Engineer: A helical methionine, near a proline and an acidic loop, marks this site on a Parvularcula OmpR family DNA-binding response regulator.

The target is: MIDPAPTRAADLVLVVEDEPMTAMLLAQAVKDRGLDVVGPHRDANTARAAVEKGGLAAALLDVSLDAGETSAPVADALAAAGVPFAFVTGYGTETAQVVRAHPERLVIPKPVDRETLGILLDELLPAGIGSGA

The starting 66-residue minibinder is: PEAEVQTLEDLFGPEAREKVEAYREAEREFNAYPAGSPENLEALRRLEEFKREFWRRGDEARAARQ

The two are predicted to dock like this:
């Protein structure tokens, strides 16, 4: 078919979470908004590589990852790239060093539901992104 | 489009319902008992087993799509 209609800015949302049910919940919330999921990624290295590829409209990050790793390198890369992001993280990690290093980012404690995540995504994204559904 | 639209049923097949129910029960027990209690630690072990299986199957599914 013909030339597709001009697309809006990137509709890709990175999800970084090592806990399976939460990873699937986050991914589904992104899809519910008509956005595309990058990931979910369980570790910082693969997630950071995804940030470096570019094209992300937003990201949802857990703070603590598998094997004692944190999402700090991913958060730093997102900030440097100007990508809006929020932490969705477990009780007791709201004051972690990575969160304190990014003090203007939203921090949403687990457990969360898809409705709350949808509101969070609306706050992260400019008007019009994710509304093409 | 090969987006990850798959459910746990896609990863675990006919065992998915039982796996999800077992995971949810372990999650409830993990949250219901004091941290470090025997019940809490047993629940944590079950959650870790599920986590390893989830990512292993997910990795295999992604490799199969290349």
């Amino acid at each position: 078919m013909i030339d597709p209609a001009p697309t809006r800015a990137a509709d890709l949302v990175l999800v970084v979470e090592d806990e399976p049910m939460t990873a699937m919940l986050l991914a589904q919330a992104v899809k519910d908004r008509g956005l595309d999921v990058v990931g979910p990624h369980r570790d910082a290295n693969t997630a950071r590589a995804a940030v470096e590829k570019g094209g992300l409209a937003a990201a949802l990050l857990d703070v603590s990852l598998d094997a004692g790793e944190t999402s700090a390198p991913v958060a730093d890369a997102l900030a440097a790239a100007g990508v809006p992001f929020a932490f969705v993280t477990g009780y007791g990690t709201e004051t972690a060093q990575v969160v304190r290093a990014h003090p203007e980012r939203l921090v949403i404690p687990k457990p969360v539901d898809r409705e709350t995540l949808g509101i969070l995504l609306d706050e992260l994204l400019p008007a019009g992104i994710g509304s093409g559904a | 489009p090969e987006a990850e639209v798959q459910t746990l049923e896609d990863l675990f097949g006919p065992e998915a319902r039982e796996k999800v129910e077992a995971y949810r029960e372990a999650e409830r027990e993990f949250n219901a008992y004091p941290a470090g209690s025997p019940e809490n630690l047993e629940a944590l072990r079950r959650l870790e087993e599920f986590k390893r299986e989830f990512w292993r199957r997910g990795d295999e599914a992604r490799a199969a799509r290349q």

How do they meet?

Analyst: That methionine is the target's Met24. With Pro20 and Met21, it forms a nonpolar patch covered by the binder's Leu8, Val20, Tyr23, Phe50 and Phe54. The binder's Lys51, Trp55 and Asp59 reach charged residues nearby. All structures and binding changes here are computed, with no measurement to confirm them.

Engineer: Binder Gln6, in helix 1, has no stable contact. What does Q6V do?

Analyst: Predicted affinity is essentially unchanged, so the start remains the working design. Val6 grazes the target's Met24 and Gly39, and a shifted pose brings helix 1 against target Lys31, Asp36 and Val37 without evident benefit.

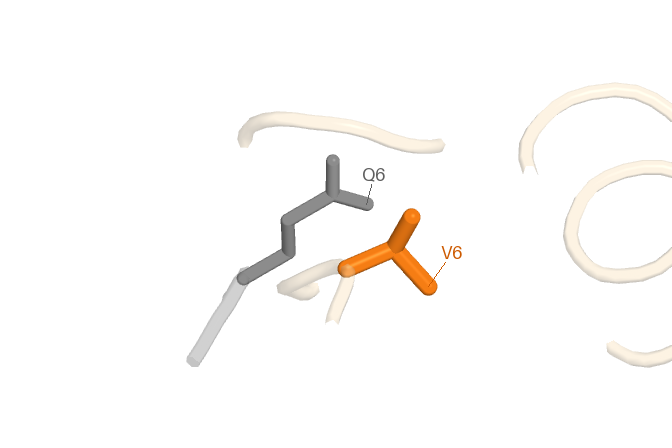
Q6V, with the old binder overlaid on the new pose, the old side chain gray and the new orange; target residues, blue in other close-ups, are too distant to draw. Dashes in these pictures mark polar contacts in a single prediction; the text goes by what most predictions agree on, which may be fewer bonds.

Engineer: What about E4I/Q6E/K51I? Only Lys51 has contacts, forming salt bridges to the target's Asp18 and Asp66 and resting on Pro20.

Analyst: This mutant scores below the working design and has no reliable pose. Losing the salt bridges is a plausible cause, though the edits are not separated.

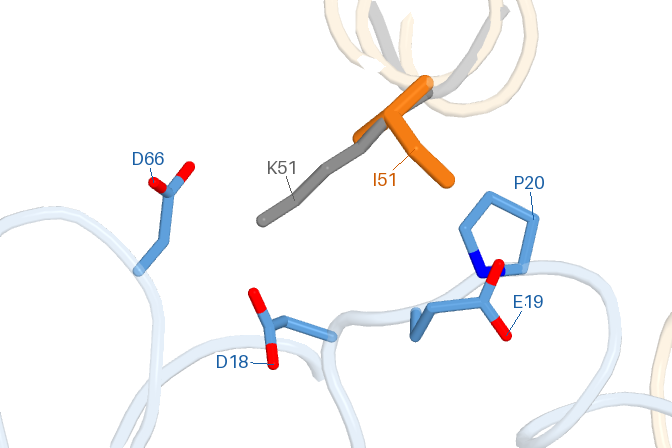
K51I overlaid on the earlier pose, with target Asp18, Glu19, Pro20 and Asp66.

Engineer: In helix 2, Arg24 just brushes the target's Met21. And R24M?

Analyst: It scores about level and is not kept. The new methionine finds no lasting contact, suggesting a peripheral position.

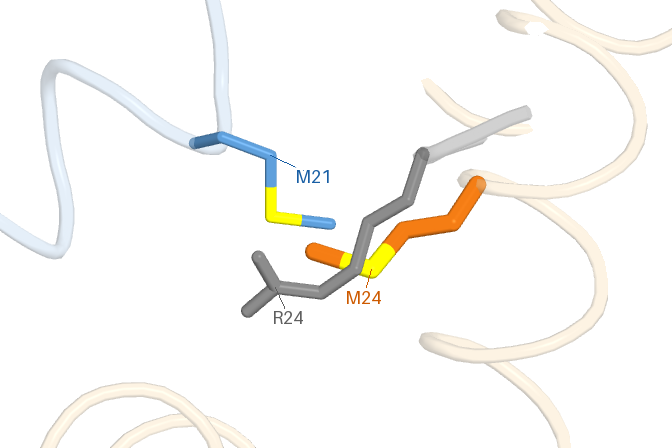
R24M beside target Met21.

Engineer: Q6D/Y23F/K51M replaces Gln6, the salt-bridging Lys51, and Tyr23, which hydrogen-bonds to the target's Glu19 and touches Met21. What happens?

Analyst: Predicted affinity decreases, and the binder's placement is uncertain. Methionine is about as long as lysine but uncharged, so lost pairing with the aspartates is again a suspect.

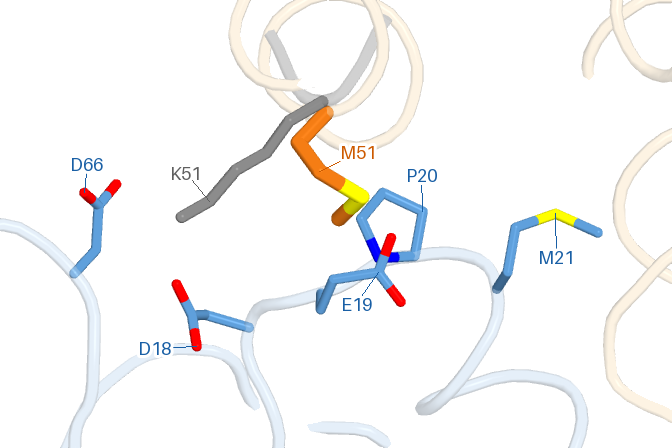
K51M overlaid on the earlier pose, near target Asp18, Pro20 and Asp66.

Engineer: Asp59, in helix 3, forms a salt bridge with the target's Arg42. How does D59M fare?

Analyst: It is predicted to diminish binding. No dependable pose emerges, but this lone edit suggests that the negative charge opposite Arg42 matters.

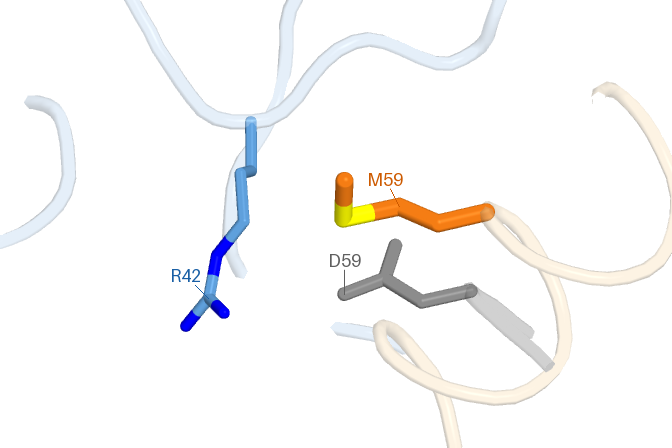
D59M beside target Arg42.

Engineer: And V5I/L8V/F54N? Val5 has no regular partner, Leu8 touches the target's Met24, and Phe54 covers Pro20 and Met24.

Analyst: The mutant scores below the working design, without a trustworthy pose. A shorter side chain at 8 and a polar one at 54 probably cover the nonpolar patch less well.

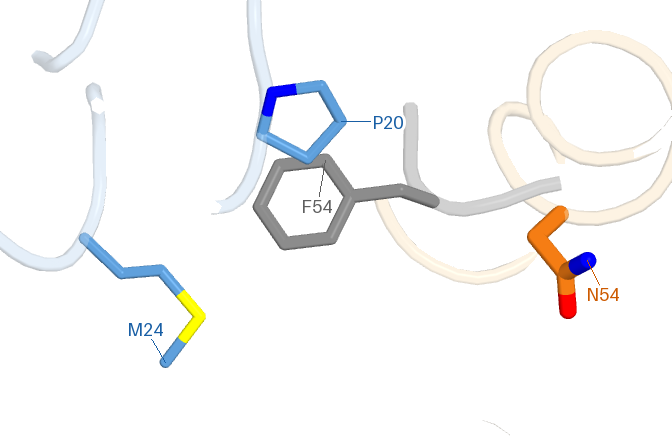
F54N overlaid on the earlier pose, with target Pro20 and Met24.

Engineer: Gly58, in helix 3, makes no consistent contact. What comes of G58Y?

Analyst: Predicted affinity increases, and this becomes the working design. The pose shifts, with Tyr58 lying against the target's Pro40 and hydrogen-bonding to the backbone of Gly39 and Pro40. Tyrosine seems to suit this loop by offering a ring for the proline and a hydroxyl for the backbone.

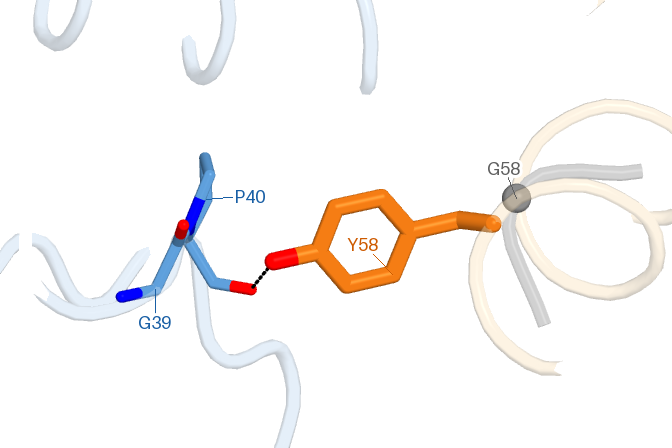
G58Y with target Gly39 and Pro40.

Engineer: Phe50 rests on the target's Pro20 and Met21. What about F50G?

Analyst: Predicted affinity decreases. Gly50 loses those contacts and the binder shifts, putting its Arg24 against target Met21 and its Glu27 near target Glu19. Lost packing, repulsion between the glutamates and glycine's weak helix preference could all contribute.

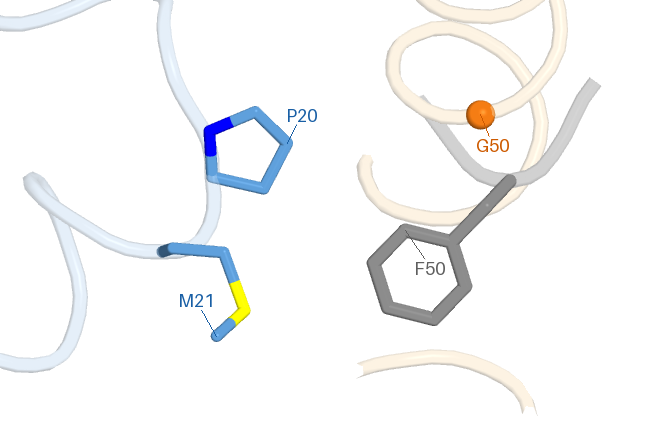
F50G with target Pro20 and Met21.

Engineer: Lys51 still pairs with the target's Asp18 and Asp66. What does K51E do?

Analyst: The edit is predicted to diminish binding, and leaves the pose unresolved. Glutamate would likely repel the aspartates. A need for positive charge here also fits the isoleucine and methionine mutants.

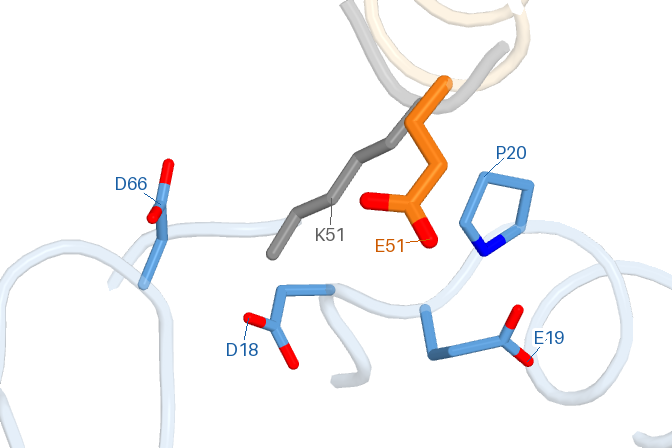
K51E with target Asp18, Glu19, Pro20 and Asp66.

Engineer: How about E4A/F54A/W55M? Glu4 has no stable contact, Phe54 covers the target's Pro20 and Met24, and Trp55 touches Asp18, Ala23 and Arg42, hydrogen-bonding to Asp18's backbone.

Analyst: It scores far below the working design and cannot be placed reliably. Removing the neighboring rings probably strips out central packing along with that hydrogen bond, though each edit's share is unknown.

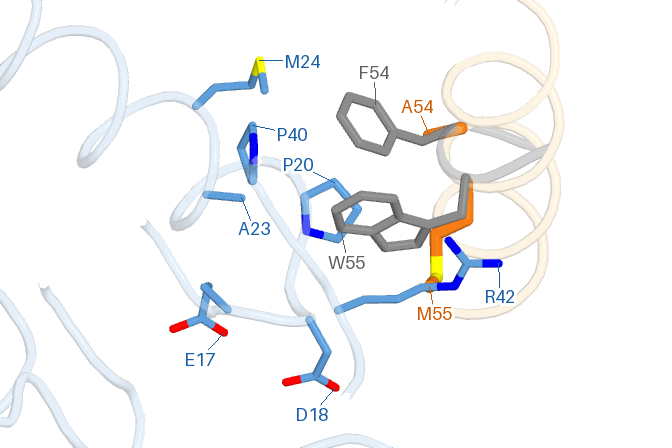
W55M and F54A overlaid on the earlier pose, with target Asp18, Pro20, Ala23, Met24 and Arg42.

Engineer: Leu8 now touches the target's Met21, Leu11 has no lasting contact, and Tyr23 still meets Glu19 and Met21. What of L8F/L11Y/Y23F?

Analyst: Together they are predicted to boost binding, and all are carried forward. Phe8 spans the target's Pro20, Met21 and Met24, while Tyr11 skims Met24. Phe23 stays on Met21 but loses the hydrogen bond to Glu19. Broader coverage by Phe8 may explain the gain, since flexible methionines fit well around rings, but no edit is isolated.

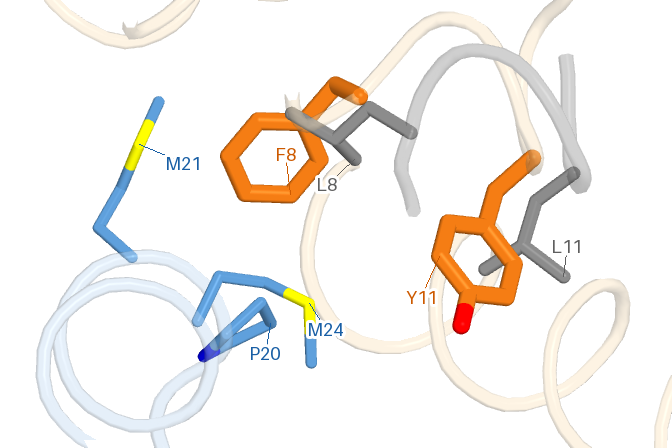
L8F and L11Y with target Pro20, Met21 and Met24.

Engineer: Thr7, in helix 1, sits against the target's Met24. And T7L?

Analyst: This mutant scores above the working design and replaces it. Leu7 keeps Met24 and reaches the target's Leu25 and Gln28. Binder Tyr11 settles onto Met24 and Trp55 onto Pro40, while Val20 leaves Met21. The longer, nonpolar leucine probably fills the space along the target's helix better.

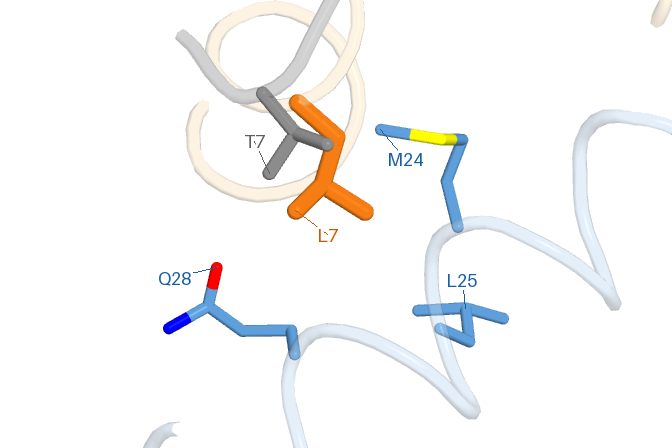
T7L with target Met24, Leu25 and Gln28.

Engineer: F8I/F54M changes rings that both touch the target's Pro20 and Met24, with Phe8 also on Met21. How does it do?

Analyst: Predicted affinity decreases sharply. Ile8 retains only Met21, while Met54 still reaches Pro20 and Met24. Helix 3 gains some methionine contacts, but binder Arg24 leaves Met21 and Tyr58 loses its hydrogen bond to Pro40. Being nonpolar is apparently not enough; shape seems to count too.

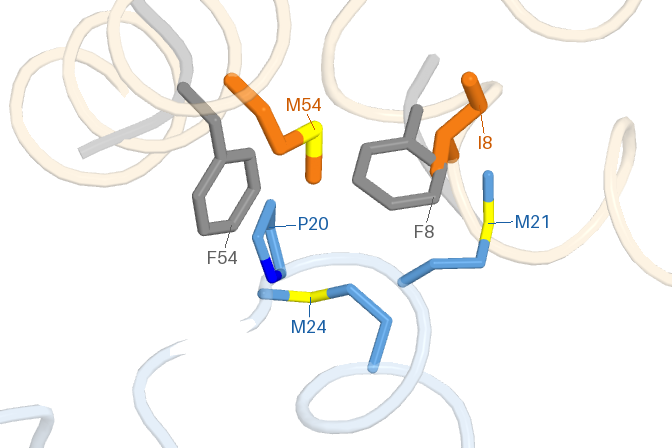
F54M and F8I with target Pro20, Met21 and Met24.

Engineer: What about F54W alone, at that same position over Pro20 and Met24?

Analyst: It scores far below the working design. Trp54 keeps those partners, but binder Trp55 loses target Ala23, and Tyr58 loses its hydrogen bond to Pro40. The larger ring may push its neighbors out of position.

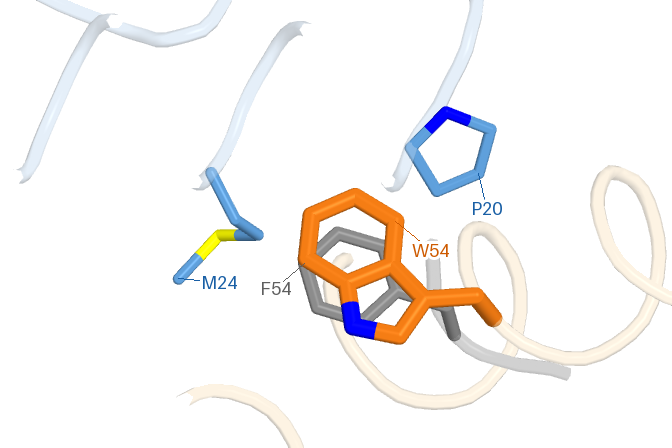
F54W with target Pro20 and Met24.

Engineer: Neither Ala3, in helix 1, nor Ala61, in helix 3, consistently meets the target. What does A3F/A61Y do?

Analyst: Predicted affinity increases, and both edits join the working design. Phe3 lies against the target's Leu25, Gln28 and Arg114, whereas Tyr61 finds no stable partner. That points to extended packing by Phe3, although an indirect effect of Tyr61 cannot be excluded.

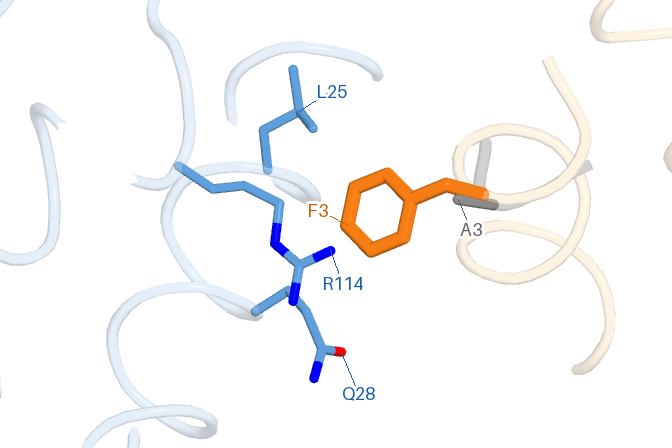
A3F with target Leu25, Gln28 and Arg114.

Engineer: Tyr11 rests on the target's Met24. How does Y11K fare?

Analyst: It is predicted to diminish binding greatly. Lys11 hardly reaches Met24, and binder Trp55 loses the target's Pro20 and Ala23. A flexible, charged side chain probably covers the methionine poorly compared with a ring.

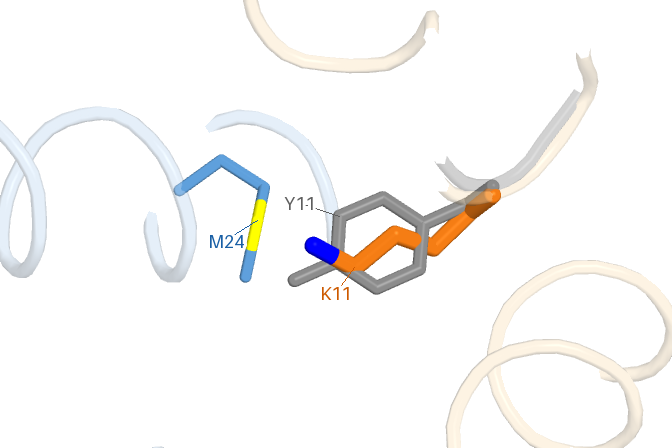
Y11K beside target Met24.

Engineer: Which design comes out best overall?

Analyst: The one carrying A3F/T7L/L8F/L11Y/Y23F/G58Y/A61Y scores far above the start and has a confidently predicted interface.

Its sequence is: PEFEVQLFEDYFGPEAREKVEAFREAEREFNAYPAGSPENLEALRRLEEFKREFWRRYDEYRAARQ

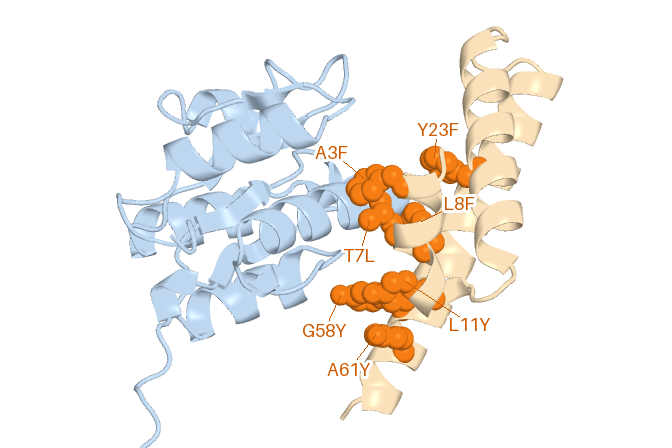
The final complex, with the target pale blue, the binder pale orange and side chains that differ from the start as orange spheres.

Engineer: So what does this target want from a binder?

Analyst: The predictions favor aromatic cover over the target's Pro20, Met21 and Met24, from phenylalanines at binder positions 8, 23, 50 and 54 and tyrosine at 11. Leu7, and probably Phe3, usefully extend that cover toward target Leu25 and Gln28. Around the patch, they favor a positive Lys51 facing target Asp18 and Asp66, a negative Asp59 facing target Arg42, and Trp55 and Tyr58 packing against the target's loops while hydrogen-bonding to their backbone.

They disfavor removing or reversing those charges, glycine at 50, lysine at 11, and combinations that trade the central rings for smaller side chains. Position 54 appears to need a close fit, since even tryptophan scores far below phenylalanine there.